Target, a DUF7718 domain-containing protein: MGRRTEYVIMFDDGVRKRHSHQTEKGCVQYFVVQLEVKVEDVWKVVIRYDCAHGFAHIDTYDLRGNQRKTELDLTFESALSYADWDLNENWEKYTQKFLRGEKL

Starting nanobody, numbered sequentially along its chain: EVQLLESGGGEVQPGGSLRLSCAASGFTLGSYPMSWYRQAPGKQREWVSHILPNGNINYAESVKGRFTISRDNAKNTLYLQMSSLRAEDTAVYYCARLEPSGGRLTTVWGQGTLVTVKP

A model of the two together, with the target as the first chain:
């Protein structure tokens, strides 16, 4: 039986981190950690760390929804830990770039 | 200039221990995610362990319970204490600084230090 962890951290009005992961026998099987910004009453993803397609990666988005994918040479456990740290540390910088229409 | 210099590699018998060091210059080591990677002959480089600025530590499953990552911020040095060494631990070990750069990952690598576990 796997253990699932989900939570949201509000960094500021309209800025939040969403965290979800699932473990089984102490190993991370699934994770998504993402920064979201509310624009015109819609939550938009700025940057997402996840493990879709069997490897850890970063998806980044601009205001128009254009996506860039970057592979991470990390295990799921290290990528999850790194993702939490990165978003806790850098959310303000990433939010400002996103709202200015810049690519991360 | 940012530089990482590994030391402490050598030959050891199975079950033995070694301590690797990585001296950092040009930046404050404790402010960045720091990692150890290793590359065995003919294999892809693989992640071994990291320590994050907030103190979080993770290990690859293959080394849990045998390896300990640590840092000494006063000496600006990263360590990997390896014990219960096995033949499959033979590899060049690399110190790495990881930095997210606008959703990209920038890595600074050391030169590597060779660890050989002889039968």

Every structure and effect on binding described here is a computer prediction, and none has been measured.

What happens when binder leucine 52, in CDR2, changes to tryptophan?

Result: The variant ranks far lower than the starting design, which remains the current lead. Leu52 rests against Ser81, Tyr82 and Trp85 on a target helix. With tryptophan there, the binder cannot be placed reliably, suggesting that the double ring is too bulky for this spot.

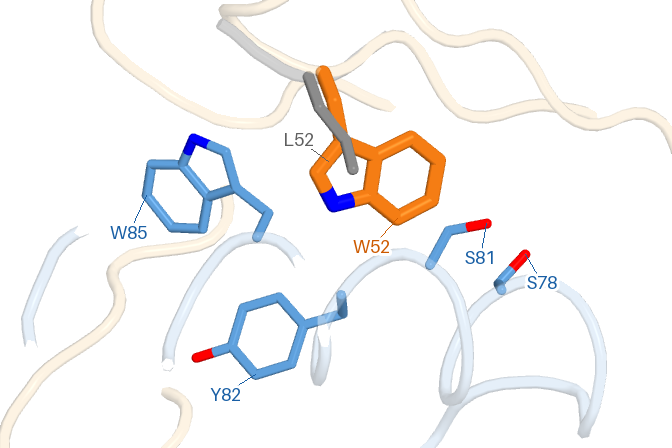
Leucine 52 to tryptophan, with the old side chain in gray, the new one in orange and target Ser78, Ser81, Tyr82 and Trp85 in blue. In every panel, a dashed line is a polar contact in that particular model; the text follows the consensus of the predictions, so the two can differ.

How does asparagine 54 to serine, also in CDR2, fare?

Result: This swap is predicted to diminish binding and is dropped. Binder Asn54 lies against target Trp85, whereas serine makes no lasting contact with the target. It is probably too short to reach the ring.

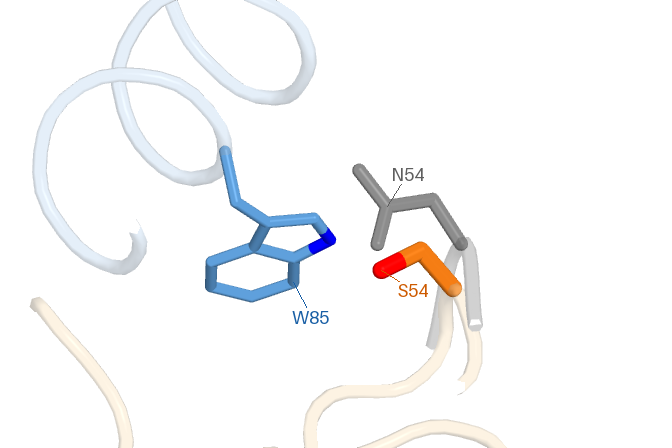
Asparagine 54 to serine, beside target Trp85.

What does leucine 98 to isoleucine do in the binder's CDR3?

Result: It ranks higher and becomes the current lead. Leu98 only grazes target Leu74 and Tyr82, and Ile98 grazes Tyr82 alone. Elsewhere, binder Asn56 gains a hydrogen bond to target Ser81, while binder Leu52 loses contact with target Trp85. The binder may settle a little differently, but the contacts do not clearly explain the gain.

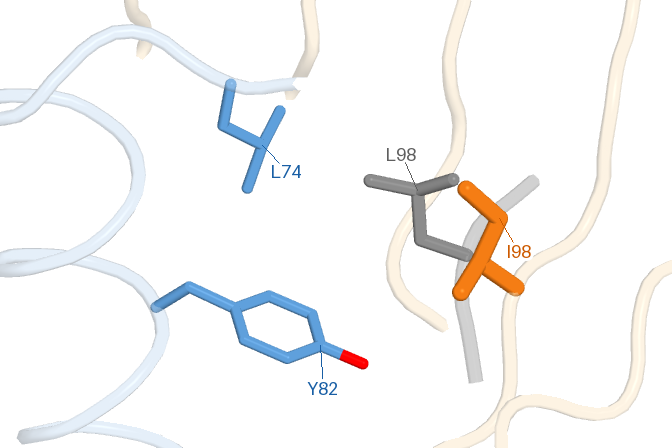
Leucine 98 to isoleucine, with target Leu74 and Tyr82.

With Ile98 carried forward, what comes of histidine 50 to asparagine in CDR2?

Result: Predicted binding diminishes sharply, so histidine stays. Binder His50 sits against target Ser78, while asparagine merely brushes target Tyr82. Binder Asn54 also parts from target Trp85. A smaller polar side chain seems to leave this space poorly filled.

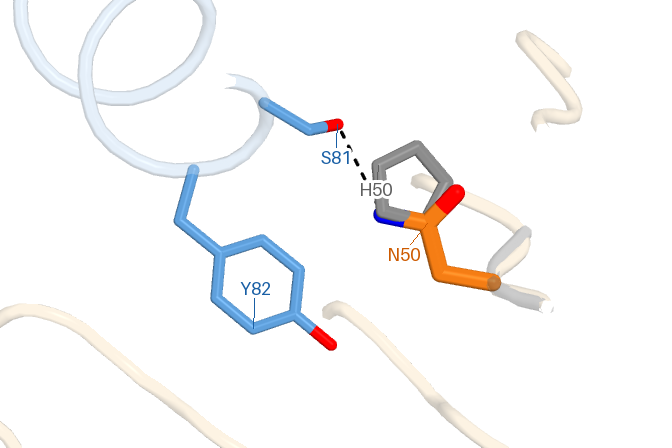
Histidine 50 to asparagine near target Ser81 and Tyr82, with the old binder laid onto the new pose.

What if proline 33 to alanine in CDR1 is combined with asparagine 54 to aspartate and asparagine 56 to serine in CDR2?

Result: The combination ranks far lower than the current lead. Binder Pro33 touches target Tyr82 and Trp85, but alanine keeps only Tyr82. Binder Asp54 still meets Trp85. Target Ser81 loses both its hydrogen bond from binder position 56 and its contact with binder Leu52. The hold on this helix appears to loosen, though no single swap can be blamed.

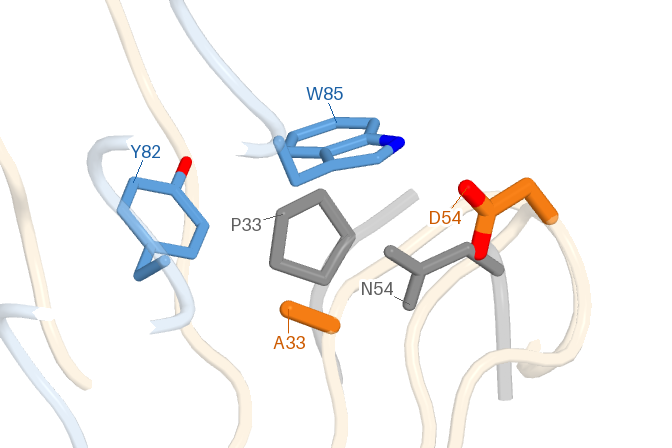
Proline 33 to alanine and asparagine 54 to aspartate, with target Tyr82 and Trp85.

How does the design respond to glycine 102 to threonine in CDR3?

Result: It ranks far lower, and the swap is set aside. The backbone of binder Gly102 forms hydrogen bonds with target Arg68 and Tyr94, while threonine holds no stable contact. Binder Pro100 also loses target Asp86, although binder Leu52 regains target Trp85. Threonine branches right next to the backbone, which may disfavor the loop shape those bonds need.

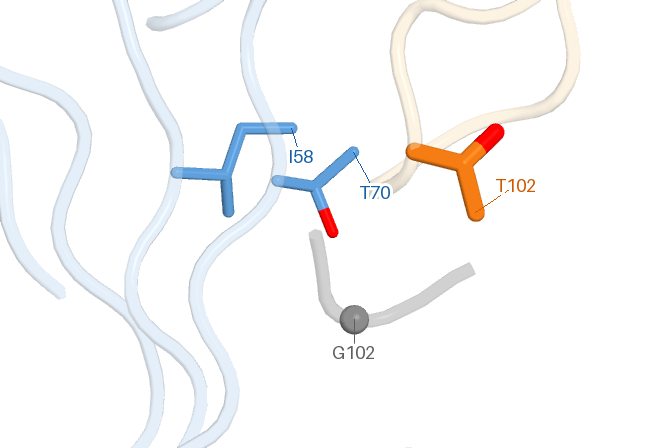
Glycine 102 to threonine near target Ile58 and Thr70, with the old binder superimposed on the new pose.

What is the joint effect of proline 33 to glycine in CDR1 with glutamate 99 to aspartate and arginine 104 to lysine in CDR3?

Result: These swaps are predicted to diminish binding greatly, and none is kept. In the current lead, Pro33 meets target Tyr82 and Trp85, and binder Glu99 skims Tyr82. Binder Arg104 lies against target Arg68 despite their like charges, and hydrogen-bonds to the backbone of target Leu104. The variant has no dependable bound arrangement. Trading rigid proline for flexible glycine could contribute, but that effect is not isolated.

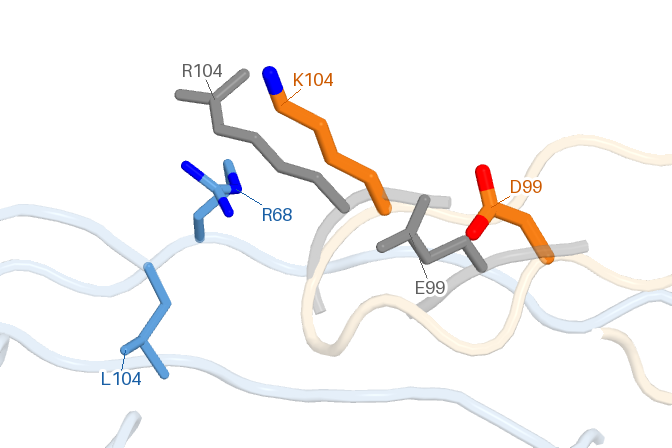
Arginine 104 to lysine and glutamate 99 to aspartate, with target Arg68 and Leu104.

What about binder proline 33 to tyrosine on its own?

Result: The variant ranks far lower, so proline stays. Its compact ring fits against target Tyr82 and Trp85, whereas with tyrosine the binder's position becomes uncertain. There is probably too little room for another aromatic ring here.

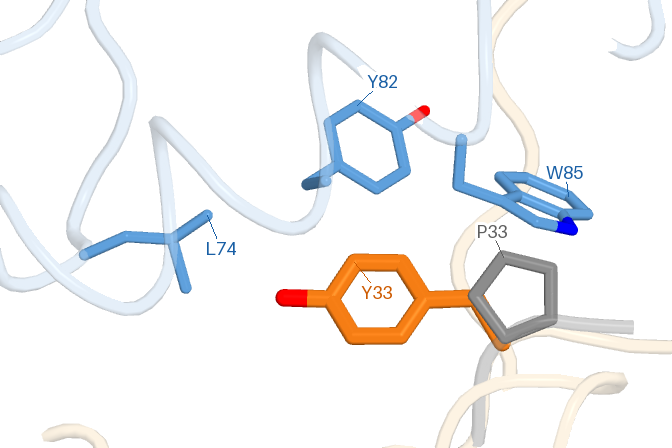
Proline 33 to tyrosine, with target Leu74, Tyr82 and Trp85.

What follows from histidine 50 to methionine and asparagine 58 to lysine in CDR2, together with glycine 102 to phenylalanine in CDR3?

Result: This set is predicted to boost binding, and the variant becomes the current lead. Binder His50 and Asn58 each lean on target Ser78. Their replacements keep that contact, with Met50 adding target Leu74 and Tyr82, and Lys58 adding target Ser81 and a salt bridge to Glu77.

Binder Phe102 retains the backbone hydrogen bonds to target Arg68 and Tyr94, and settles its ring among target Val46, Ile47, Thr60, Tyr94, Lys97 and Phe98. Elsewhere, binder Tyr37 gains a hydrogen bond to the backbone of target Asp73, binder Lys64 a salt bridge to target Glu77, and binder Leu105 a contact with target Thr70. Binder Asn56 gives up its bond to target Ser81. Filling a largely hydrophobic pocket and pairing opposite charges plausibly both help, but this variant cannot divide the credit.

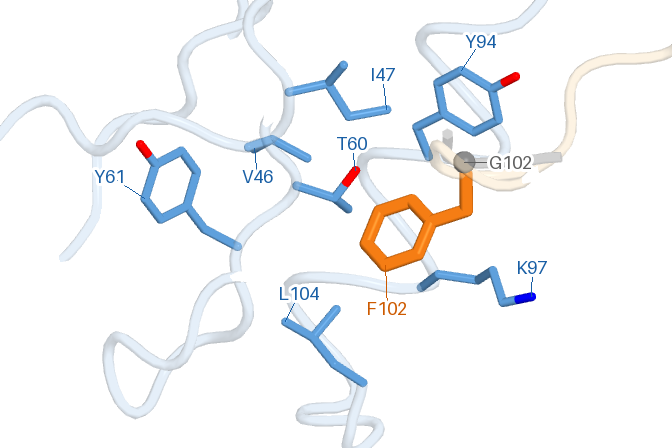
Glycine 102 to phenylalanine, among target Val46, Ile47, Thr60, Tyr61, Tyr94, Lys97 and Leu104.

With Met50, Lys58 and Phe102 now included, what does glycine 103 to phenylalanine do in CDR3?

Result: It ranks far lower and is discarded. Binder Gly103 makes a backbone hydrogen bond to target Thr70, while phenylalanine loses that bond and only skims target Leu104. Binder Pro100 comes away from target Tyr82 and Asp86, and binder Phe102 from target Val46. The spread of these losses suggests that a large side chain here displaces the loop.

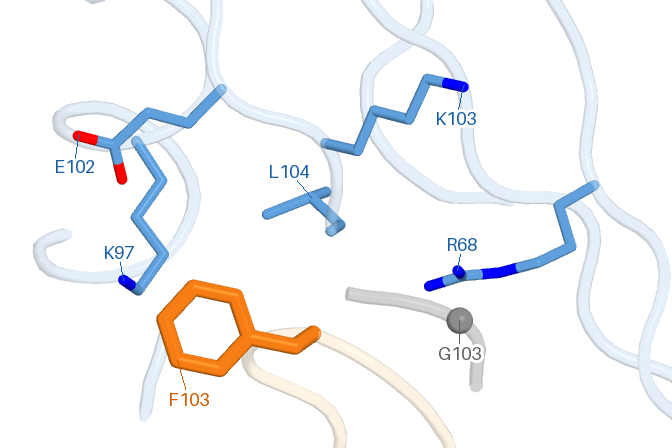
Glycine 103 to phenylalanine near target Arg68, Lys97, Glu102, Lys103 and Leu104, with the old binder laid onto the new pose.

How does asparagine 56 to serine in CDR2 fare alongside proline 100 to leucine and phenylalanine 102 to glycine in CDR3?

Result: Binding is predicted to diminish steeply, and the current lead stands. Binder position 56 grazes target Ser81 either way. Binder Leu100 touches target Ile58 in place of proline's partners Tyr82, Trp85 and Asp86. Binder Gly102 empties the pocket but keeps the bond to target Arg68, and both it and Gly103 gain backbone hydrogen bonds to target Leu104. These apparently cannot make up for the lost packing.

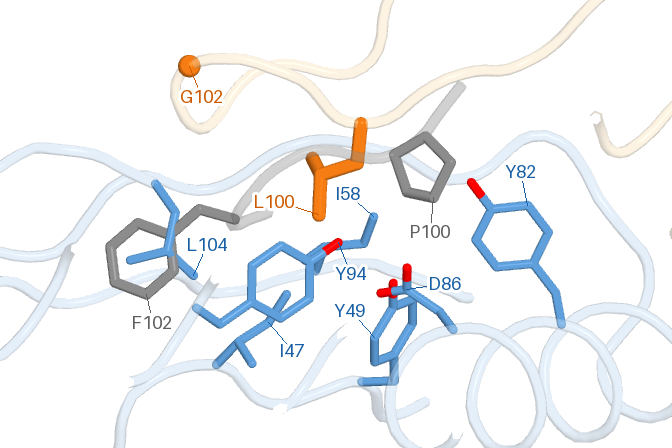
Phenylalanine 102 to glycine and proline 100 to leucine near target Ile47, Ile58, Tyr82, Asp86, Tyr94 and Leu104, with the old binder overlaid on the new pose.

What happens with methionine 50 to alanine and proline 53 to tyrosine in CDR2, plus proline 100 to phenylalanine in CDR3?

Result: The variant ranks far lower and is not kept. In the current lead, Met50 covers target Leu74, Ser78 and Tyr82, and both prolines touch target Trp85, with Pro100 also reaching Tyr82 and Asp86. No trustworthy complex emerges after the swaps. A gap at position 50, crowding by the new rings or altered loop shapes could each be responsible.

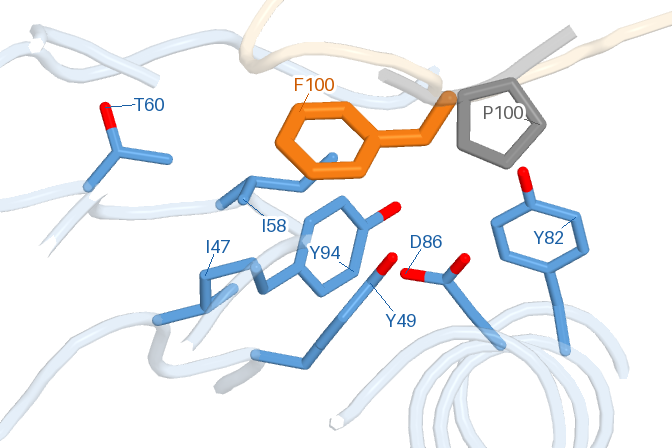
Proline 100 to phenylalanine, with target Ile47, Tyr49, Ile58, Thr60, Tyr82, Asp86 and Tyr94.

What if CDR3 takes phenylalanine 102 to aspartate, arginine 104 to aspartate and leucine 105 to asparagine?

Result: Together they rank far lower than the current lead. Binder Asp102 forms a salt bridge with target Lys93 and a backbone hydrogen bond with Lys97, but of its pocket packing only Tyr94 remains. Binder position 104 lets go of target Arg68, and position 105 of target Ile58, Thr70 and Tyr82.

Binder Arg45 gains a salt bridge to target Asp73, and binder Glu99 a backbone bond to target Tyr82. However, binder Lys64 loses target Glu77, and binder Pro100 loses target Tyr82 and Trp85. New polar links seem a poor substitute for nonpolar contact on this surface.

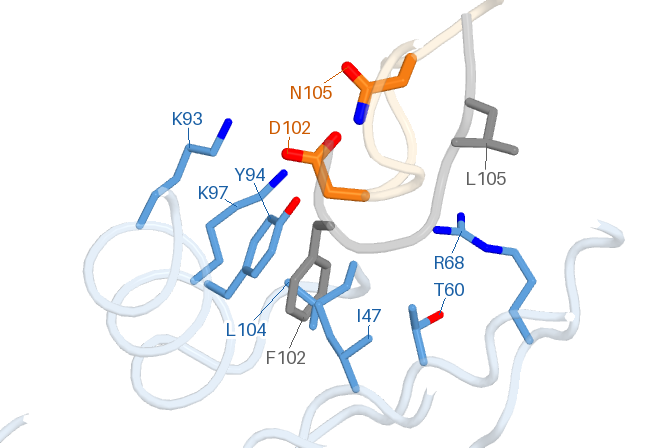
Phenylalanine 102 to aspartate and leucine 105 to asparagine, with target Ile47, Thr60, Arg68, Lys93, Tyr94, Lys97 and Leu104.

What does binder phenylalanine 102 to glycine do by itself?

Result: The swap is predicted to diminish binding greatly, so Phe102 stays. Glycine keeps the backbone bond to target Arg68 but loses the one to Tyr94, along with all the pocket contacts. Binder Leu105 also slips off target Thr70. Because Met50 and Lys58 are still present, this variant isolates the Phe102 side chain as a major support of the current lead.

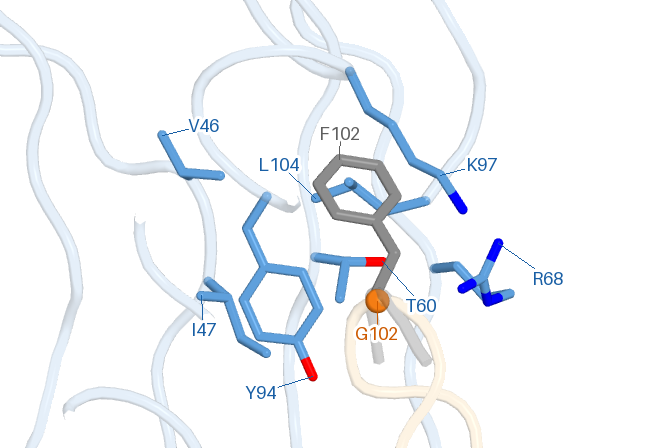
Phenylalanine 102 to glycine, with target Val46, Ile47, Thr60, Arg68, Tyr94, Lys97 and Leu104.

How do glutamate 99 to arginine, serine 101 to asparagine and phenylalanine 102 to methionine work together in CDR3?

Result: The variant ranks about level, leaving the current lead in place. Binder Arg99 gives up a faint contact with target Tyr82, and binder Asn101 trades a light touch on target Tyr94 for a hydrogen bond to Lys97. Binder Met102 preserves the backbone bonds and every pocket partner except target Ile47. Methionine appears to be a workable hydrophobic filler, though the other swaps could mask a cost.

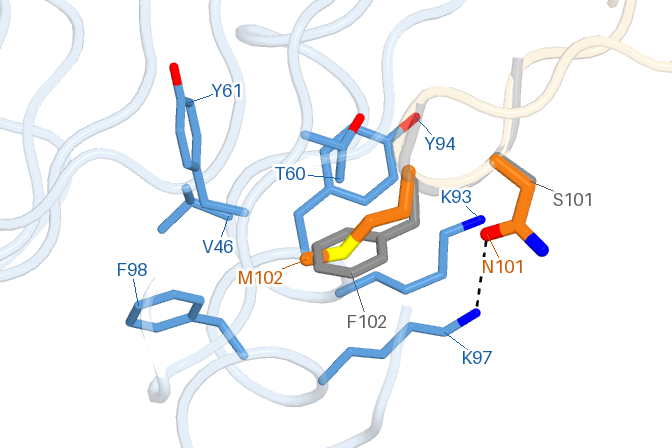
Phenylalanine 102 to methionine and serine 101 to asparagine, with target Val46, Thr60, Tyr61, Lys93, Tyr94, Lys97 and Phe98.

And if binder phenylalanine 102 to methionine comes with asparagine 54 to methionine in CDR2 and glutamate 99 to methionine in CDR3?

Result: This variant ranks far lower and is dropped. In the current lead, Asn54 meets target Trp85, binder Glu99 brushes target Tyr82 and binder Phe102 fills the pocket. The new complex is too uncertain for its contacts to be read. Since Met102 is tolerated in the previous variant, suspicion falls on the other swaps or on the combination.

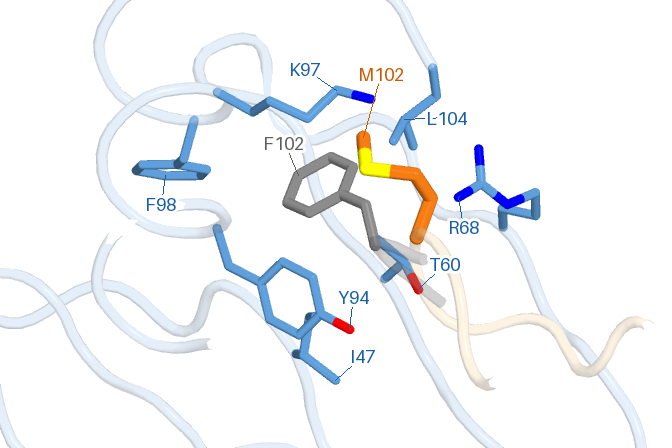
Phenylalanine 102 to methionine near target Ile47, Thr60, Arg68, Tyr94, Lys97, Phe98 and Leu104, with the variant laid onto the earlier design's pose.

What comes of proline 33 to isoleucine in CDR1?

Result: Predicted binding diminishes sharply, and proline is retained. Isoleucine still touches target Tyr82 and Trp85, but binder Leu52, Phe102 and Leu105 lose contact with target Tyr82, Phe98 and Thr70, respectively. The bulkier side chain may keep its own partners while nudging the other loops out of place.

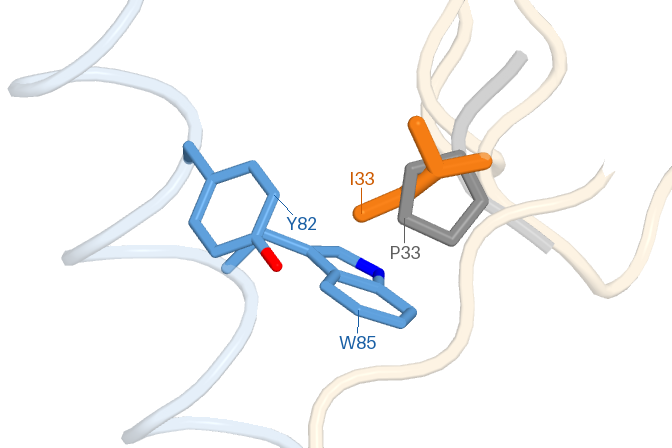
Proline 33 to isoleucine, beside target Tyr82 and Trp85.

How does phenylalanine 102 to tryptophan in CDR3 compare?

Result: It ranks about the same, and the current lead is unchanged. Binder Trp102 keeps the backbone bonds and the contacts with target Thr60, Tyr94, Lys97 and Phe98. It exchanges target Val46 and Ile47 for target Asp62, Glu102, Lys103 and Leu104. The wider reach may roughly offset the loss of those hydrophobic partners.

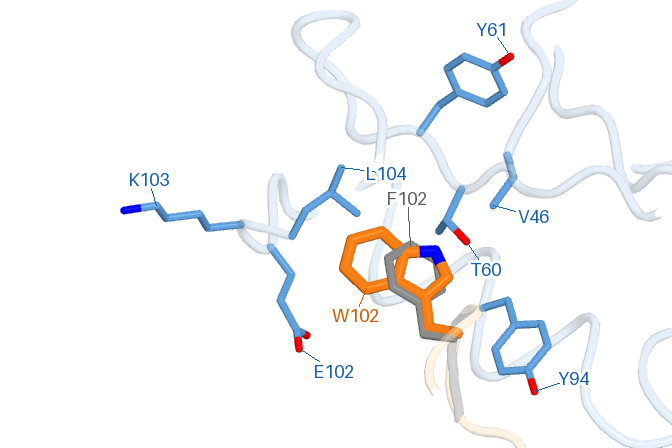
Phenylalanine 102 to tryptophan, among target Val46, Thr60, Tyr61, Tyr94, Glu102, Lys103 and Leu104.

The best design overall carries histidine 50 to methionine, asparagine 58 to lysine, leucine 98 to isoleucine and glycine 102 to phenylalanine. It ranks far higher than the starting nanobody, and its interface is predicted with confidence.

Final sequence: EVQLLESGGGEVQPGGSLRLSCAASGFTLGSYPMSWYRQAPGKQREWVSMILPNGNIKYAESVKGRFTISRDNAKNTLYLQMSSLRAEDTAVYYCARIEPSFGRLTTVWGQGTLVTVKP

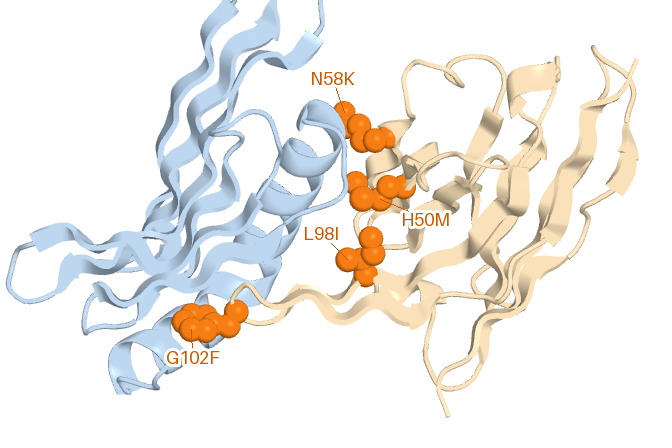
The whole final complex, with the target in pale blue, the binder in pale orange and the side chains that differ from the start as orange spheres.

What does this target want from a binder?

The predictions favor a large hydrophobic side chain at binder position 102, filling the pocket around target Thr60, Tyr94 and Phe98 while its backbone bonds to target Arg68 and Tyr94. Phenylalanine serves, tryptophan does about as well, and methionine is tolerated in one combination. Nearby, they favor isoleucine over leucine at binder position 98 and keeping Gly103. Binder Pro100 and Leu105 supply further nonpolar contact, though each is changed only alongside other swaps.

Along the target helix bearing Tyr82 and Trp85, the predictions favor a close fit from binder Pro33, Leu52, Pro53 and Asn54. The best design also sets nonpolar Met50 against target Leu74 and Tyr82, and pairs binder Lys58 and Lys64 with target Glu77, although their separate benefits are not established. The binder's framework residues Tyr37 and Trp47 hold the target loop from Asp73 to Thr75.

The predictions disfavor tyrosine or isoleucine at binder position 33, large rings at 52 and 103, shorter polar side chains at 50 and 54, and glycine or threonine at 102. They also argue against replacing CDR3's hydrophobic contacts with acidic and polar groups, even when new salt bridges appear.